Student: The target is a bacterial acetyltransferase: MSTKHCSLTGVHEVGRGTYGEPVVRHWKEKPPAKLRVGAYCSFATGVTIFLGGEHNTHWISTYPFCSMLHAKSKGHPKTKGDVVIGNDVWIGSGATIMSGVTIGDGAVIGAEAVVAKDVAPYAIVVGNPACEIRKRFNDDTIVYLLDLKWWDWDEEKVLGAADIFMSGDFDKLKEYANG

The starting design is a 94-residue minibinder: SEEKLTEEEVAELIMKKAREHGIEIERTEIDGRIAFKLKTKKGEYILRLVITKDRKGNPIYALALENEKGNVLAFRQIYKISEIIDYMKEVAER

The predicted pose of the binder on its target:
């Protein structure tokens, strides 16, 4: 049972337990991009998610003549596509997520980071542009967690493991998952 | 002001202040980035540092604390070097 509000619920696809009030920006791009967010994500204050607002820099002009001046040609503004945020993702204060980005399960986005590329599962990224500084765990542990998909367990099973999740004890997690 | 310090100057200031507080610390580099080894009773920890900036240009000190197996135990974003030293004292007492 969540005690936190998520402003995305009812408007976008949002998984169980996810909370926060990110601002989602778009400008009626065609086709429109969608936002999907998994379970147990944490959005800190001041997060912005773009679903579009892109312009073609390799055209003669970046000005959106079709939108602003009713020219017949199309293609501005545009989007780089859907934003997909996995499960157990922590997005830090003031972070910005650009259109077309996939953020893998278990990733951490640092405060004020600008994410313009996909983020691998369990990566920690910081800065503008956001760069991976390392993974949260070694490769074997990441594979285990991605296969385990604990965020898909029924809620009672997840809550029963709360103290384990709030530790670094993977041996206990393996015992609990198998029992 | 800390905003005018280079990454090298920040690293050296951290080393100096940590040693002044009796913290057993060694500087290293991982993937081209500043890191610190902290020796404690329970073993060695690695503290990785990446310096970013907020929208006003103030430094944000991104710190990842790692165990011997390479797992991140904590990720913190700290805004003053003195608070980094406080965190290192916390780690050193483990």
């Amino acid at each position: 049972m969540s005690t936190k509000h998520c402003s995305l619920t009812g408007v976008h696809e949002v998984g169980r337990g996810t909370y926060g009030e990110p601002v989602v920006r778009h400008w009626k791009e065609k086709p429109p991009a969608k936002l999907r967010v998994g379970a147990y994500c944490s959005f800190a204050t001041g997060v912005t998610i773009f679903l579009g607002g892109e312009h073609n820099t390799h055209w003669i002009s970046t000005y959106p003549f079709c939108s602003m001046l009713h020219a017949k040609s199309k293609g501005h503004p545009k989007t780089k596509g859907d934003v997909v945020i996995g499960n157990d993702v922590w997005i830090g204060s003031g972070a910005t997520i650009m259109s077309g980005v996939t953020i893998g399960d278990g990733a951490v986005i640092g405060a004020e980071a600008v994410v313009a590329k996909d983020v691998a599962p369990y990566a920690i990224v910081v800065g503008n542009p956001a760069c991976e500084i390392r993974k949260r765990f070694n490769d074997d542990t990441i594979v285990y967690l991605l296969d385990l998909k604990w965020w898909d367990w029924d809620e009672e099973k997840v809550l029963g493991a709360a103290d384990i999740f709030m530790s670094g004890d993977f041996d206990k997690l393996k015992e609990y998952a198998n029992g | 002001s800390e905003e005018k310090l280079t990454e090298e100057e920040v690293a050296e200031l951290i080393m100096k202040k940590a040693r002044e507080h009796g913290i057993e610390i060694e500087r290293t580099e991982i993937d081209g980035r500043i890191a610190f080894k902290l020796k404690t009773k329970k073993g060695e920890y690695i503290l990785r540092l990446v310096i970013t900036k907020d929208r006003k240009g103030n430094p944000i000190y991104a710190l990842a604390l790692e165990n011997e197996k390479g797992n991140v135990l904590a990720f913190r974003q700290i805004y003053k070097i003195s608070e980094i030293i406080d965190y290192m004292k916390e780690v050193a007492e483990r």

How does it sit?

Tutor: Its strands lie against target strands and loops. The binder's Val50 and Phe75 cover a hydrophobic patch around the target's Val126, while its Arg55 and Glu66 form salt bridges with the target's Glu112 and Arg134. Every structure and outcome here is a computed prediction, not a laboratory measurement.

Student: What about V50Y with Q77K? Val50 rests on the target's Val126 and Ile133; Gln77 lies against Gly110 and Ala111, hydrogen-bonding to the latter's backbone.

Tutor: This mutant ranks far lower than the start, with no reliable placement on the target. Tyrosine may crowd the patch, and lysine cannot accept hydrogen bonds as glutamine can. Either could be responsible.

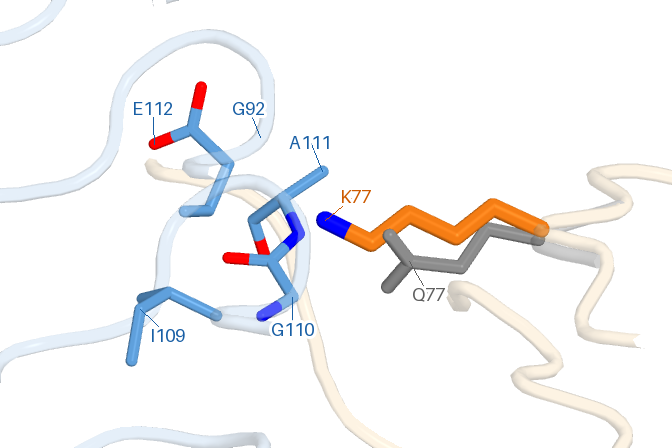
Q77K overlaid on the earlier pose near target Gly110, Ala111 and Glu112, with the old side chain gray, the new one orange and target residues blue. Throughout, dashed lines are the polar contacts of just the one model drawn; the text follows the consensus of the predictions, so the two can differ.

Student: And A64L? Ala64, on a binder strand, has no consistent target contact.

Tutor: It outperforms the start in silico and becomes the current lead. Leucine reaches the target's Ile133 and Arg134, probably filling empty space. That apparently outweighs losing the binder's Arg48 hydrogen bond and some packing by Val50 and Val72.

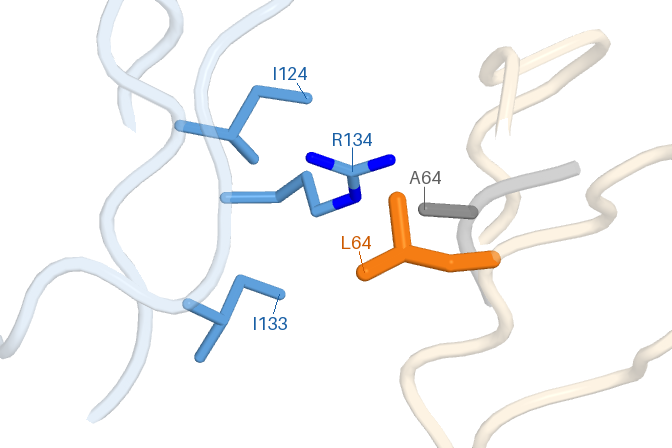
A64L beside target Ile124, Ile133 and Arg134.

Student: Suppose E66P joins Q77L, replacing the partners of the target's Arg134 and Ala111?

Tutor: That is expected to hurt badly, and no convincing pose emerges. Proline may disrupt the strand, while leucine's side chain cannot hydrogen-bond.

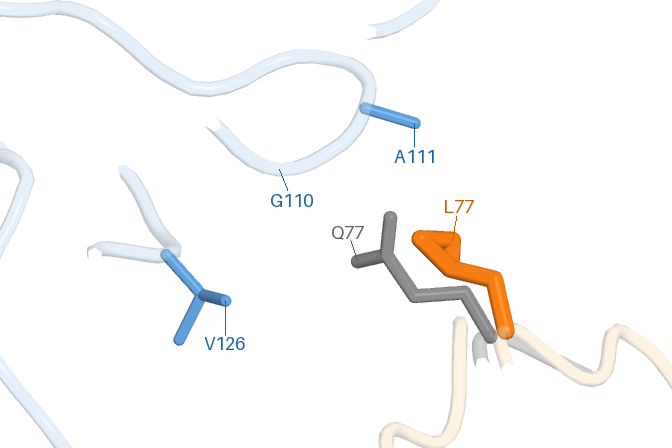
Q77L superimposed on the earlier pose, near target Gly110, Ala111 and Val126.

Student: How about R33M and F75H? Arg33 grazes the target's Ile133, and Phe75 nestles among Trp90, Val108, Ile124 and Val126.

Tutor: The pair is predicted to be strongly deleterious. Met33 packs against Ile133 and other binder residues gain contacts, but His75 keeps only Trp90. A smaller, polar ring probably suits this hydrophobic patch poorly, though the replacements aren't separated.

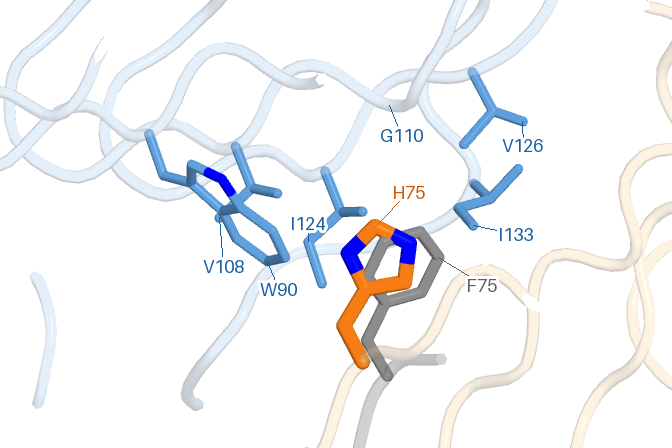
F75H among target Trp90, Val108, Ile124 and Val126.

Student: What of R55A with E66Y? Loop residue Arg55 bonds to the target's Glu112 and Gly94 backbone; Glu66 pairs with Arg134.

Tutor: It underperforms the current lead in silico. Tyr66 packs against and hydrogen-bonds to Arg134, and the binder's Arg48 regains its hydrogen bond, but Ala55 only brushes Glu112. Losing both salt bridges and the Gly94 bond plausibly explains it.

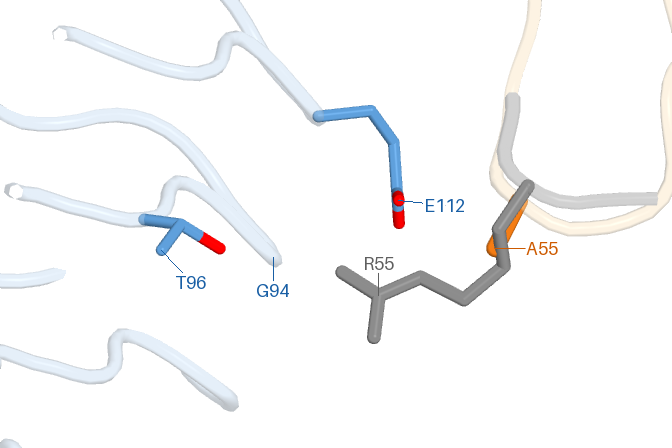
R55A near target Gly94, Thr96 and Glu112.

Student: And E66Q with N71K? Glu66 has that salt bridge, while loop residue Asn71 now just skims the target's Arg134.

Tutor: The mutant ranks about level, so the current lead stays. Both new residues touch Arg134 only lightly, and Arg48 again hydrogen-bonds to the target's Ile133 backbone. The salt bridge seems dispensable here, or is compensated.

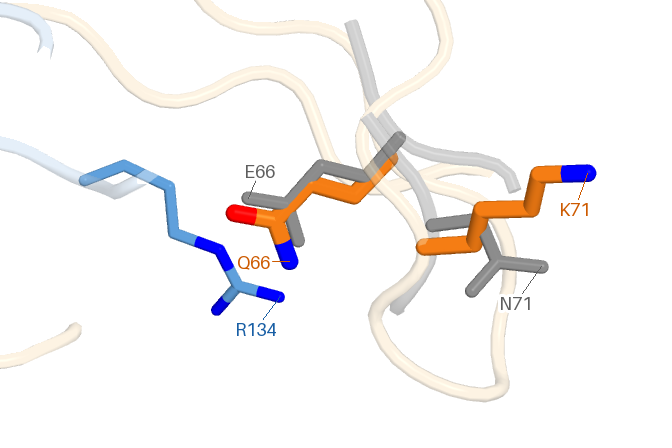
E66Q and N71K beside target Arg134.

Student: What happens with R55N and L64D? Arg55 holds the target's Gly94 and Glu112, and Leu64 covers Ile133 and Arg134.

Tutor: It ranks far lower, without a dependable binding position. Asparagine lacks arginine's reach and charge, and aspartate puts a charge against hydrophobic surface; both may contribute.

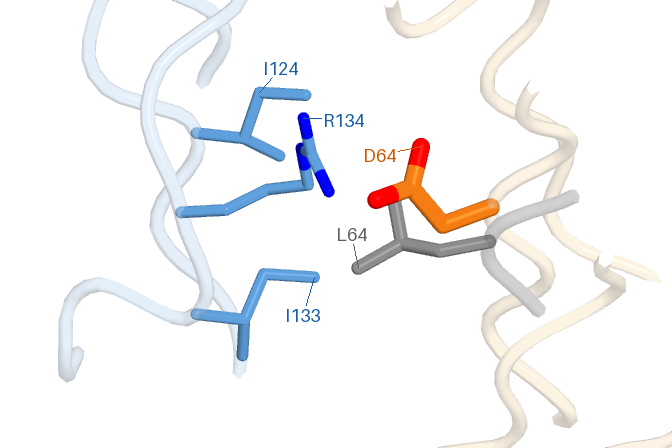
L64D near target Ile124, Ile133 and Arg134.

Student: And T52Q? Thr52 sits on a strand against the target's Val126 and Gly127.

Tutor: This replacement is expected to hurt. Glutamine touches the same residues, so contacts don't explain it. Perhaps threonine's compact, branched shape suits the strand better.

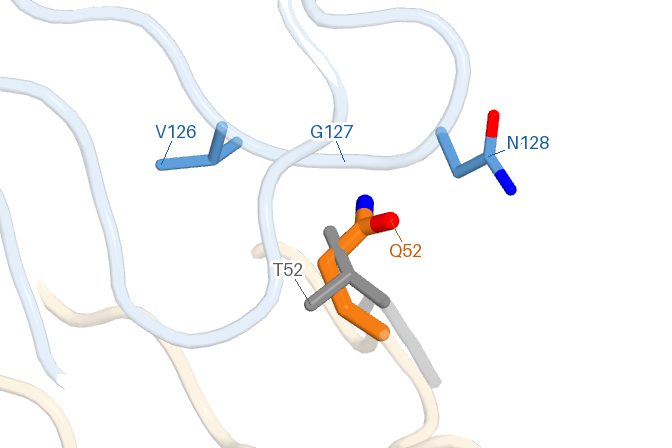
T52Q beside target Val126, Gly127 and Asn128.

Student: What about V50R with L64K, where both old residues touch the target's Ile133?

Tutor: It underperforms severely in silico, and its placement is uncertain. Long, positive side chains probably fit badly on a hydrophobic patch beside the target's positive Arg134.

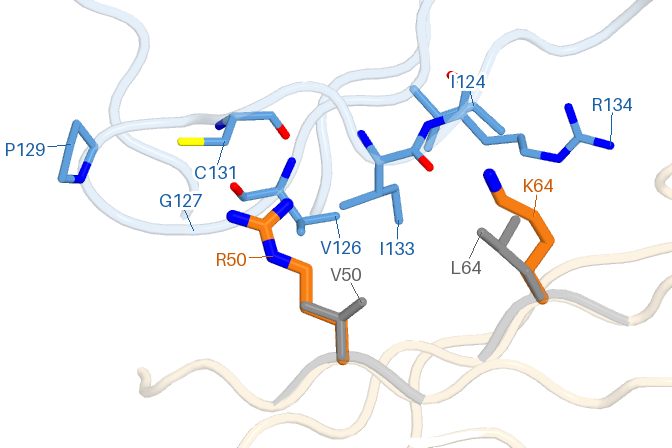
L64K and V50R overlaid on the earlier pose, near target Val126, Ile133 and Arg134.

Student: How does V72Y fare? Val72, in a loop, leans on the target's Arg134.

Tutor: It is predicted to be neutral and isn't kept. Tyrosine also reaches Ile124 and Arg136, so there seems to be room, but extra contact brings no evident gain.

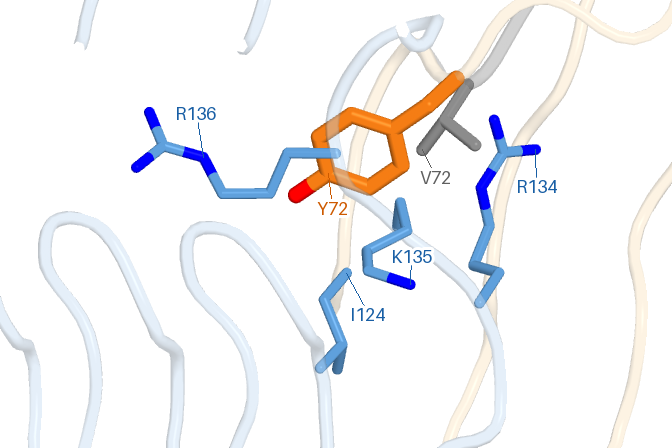
V72Y with target Ile124, Arg134, Lys135 and Arg136.

Student: And F75Y, at the ring surrounded by the target's Trp90, Val108, Ile124 and Val126?

Tutor: That ranks lower, although all those contacts persist. The hydroxyl may be costly to bury, which would fit the histidine mutant too.

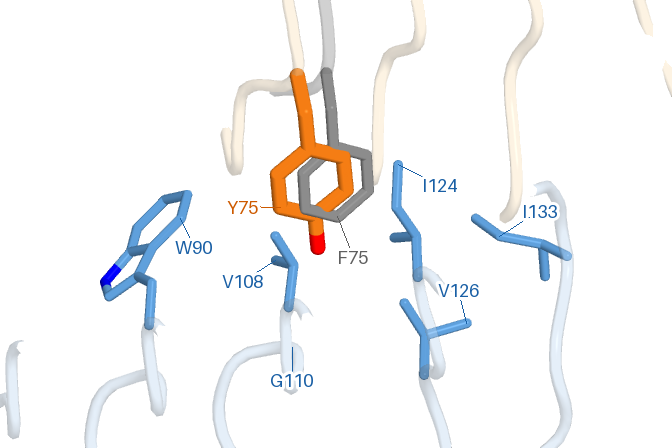
F75Y amid target Trp90, Val108, Ile124 and Val126.

Student: What does Q77L do alone? Gln77 packs against the target's Gly110 and bonds to Ala111's backbone.

Tutor: It is predicted to be highly deleterious, leaving no trustworthy pose. So this replacement suffices without the earlier proline, probably because leucine leaves a target backbone group without its partner.

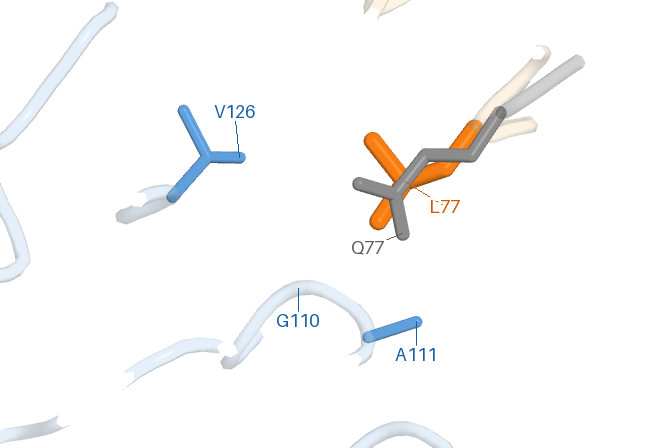
Q77L near target Gly110, Ala111 and Val126.

Student: And N71D with Q77N? Asn71 lightly touches the target's Arg134, and Gln77 has its Ala111 bond.

Tutor: The mutant ranks much lower and finds no clear pose. Asparagine keeps the amide but may be too short to reach Ala111. Asp71's share is unknown.

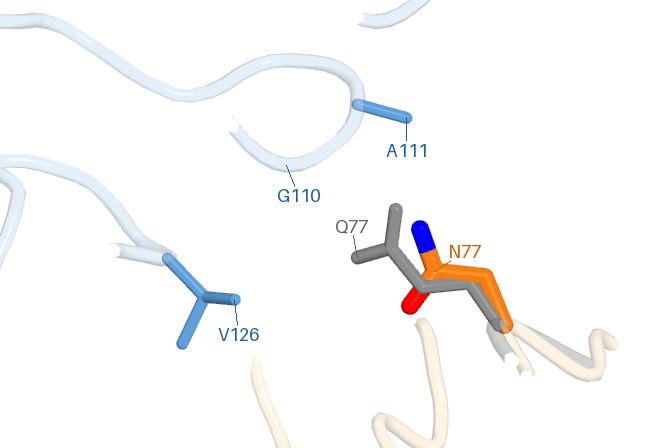
Q77N laid over the earlier pose, near target Gly110, Ala111 and Val126.

Student: What about N71T with Q77E, replacing those same residues?

Tutor: This outperforms the current lead in silico and takes its place. Thr71 still only skims the target's Arg134, while Glu77 preserves the Gly110 and Ala111 packing and the backbone bond. Glutamate has glutamine's length and may accept that bond more strongly, but neither replacement can be credited alone.

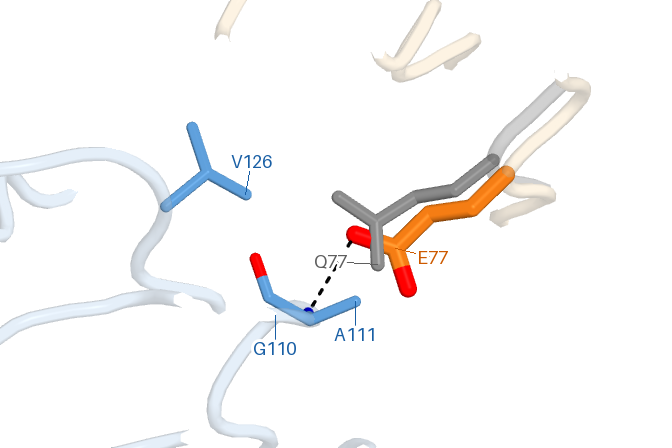
Q77E beside target Gly110, Ala111 and Val126.

Student: And R48L with L64V? Arg48 lies near the target's likewise positive Arg134; Leu64 contacts Ile133 and Arg134.

Tutor: The pair is expected to help, and both replacements enter the current lead. Leu48 and Val64 each pack against Arg134, though position 64 loses Ile133. Relieving charge repulsion is a plausible reason, and valine also suits strands.

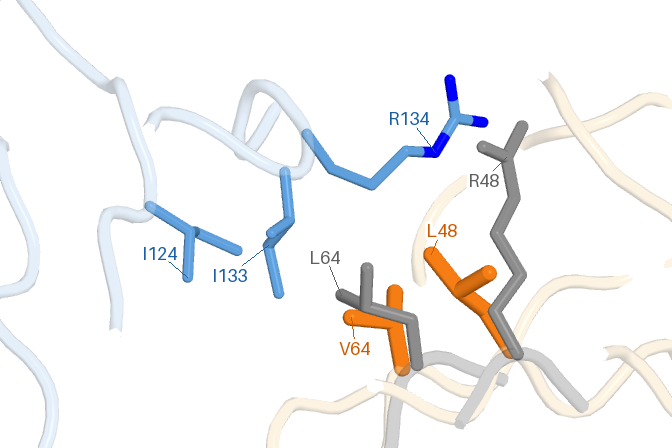
L64V and R48L near target Ile124, Ile133 and Arg134.

Student: How about T52S and V72A? Thr52 meets the target's Val126 and Gly127, and Val72 meets Arg134.

Tutor: It ranks lower. Ser52 only grazes Gly127, and Ala72 makes faint contact with Lys135 and Arg136. Shrinking both probably sacrifices useful packing.

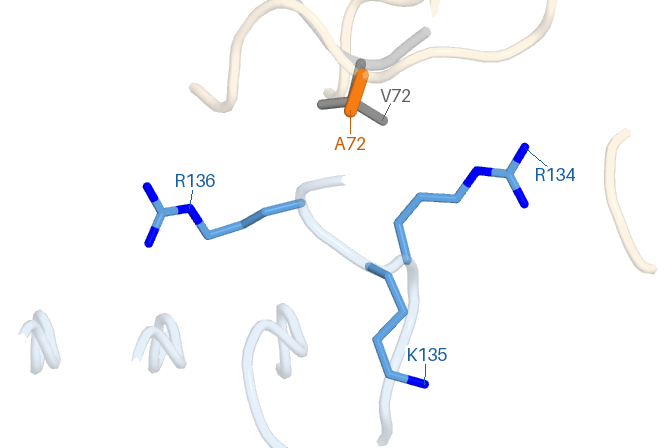
V72A near target Arg134, Lys135 and Arg136.

Student: And V64A with E66N? Val64 packs against the target's Arg134, and Glu66 forms the salt bridge.

Tutor: That is predicted to be deleterious. Ala64 loses steady contact and Asn66 offers just a hydrogen bond, although the binder's Leu48 and Val72 gain packing. Reopening the gap at 64 is a likely cause, since alanine there ranked below leucine, but Asn66 may contribute.

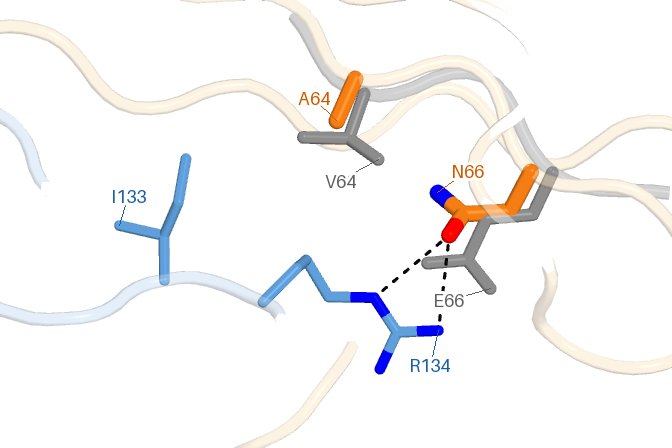
E66N and V64A beside target Ile133 and Arg134.

Student: Which design comes out best overall?

Tutor: The one carrying R48L, A64V, N71T and Q77E. It ranks far higher than the start, with a confidently predicted interface.

Its sequence is: SEEKLTEEEVAELIMKKAREHGIEIERTEIDGRIAFKLKTKKGEYILLLVITKDRKGNPIYALVLENEKGTVLAFREIYKISEIIDYMKEVAER

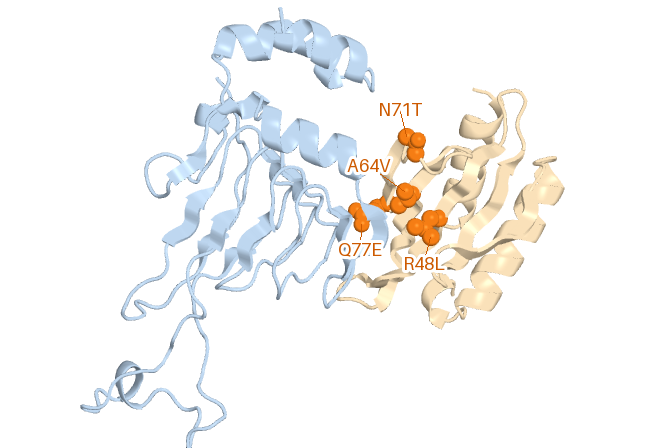
The whole final complex, with the target pale blue, the binder pale orange and side chains that differ from the start as orange spheres.

Student: So what does this target want from a binder?

Tutor: The predictions favor phenylalanine at binder position 75, against the target's Trp90, Val108, Ile124 and Val126, and glutamate or glutamine at 77, reaching Ala111's backbone. They favor compact Val50 and Thr52 over the target's Ile133 and Val126, and medium-sized hydrophobic residues at 48 and 64 beside Arg134. Arg55, facing the target's Glu112, and Glu66, facing Arg134, look worth keeping, though glutamine at 66 was tolerated in one pair. Loop positions 71 and 72 seem more permissive.

They disfavor polar rings at 75, leucine at 77 and glutamine at 52. On evidence from paired replacements only, they also discourage lysine or asparagine at 77, bulk or charge at 50, charge at 64, and shrinking side chains that already pack against the target.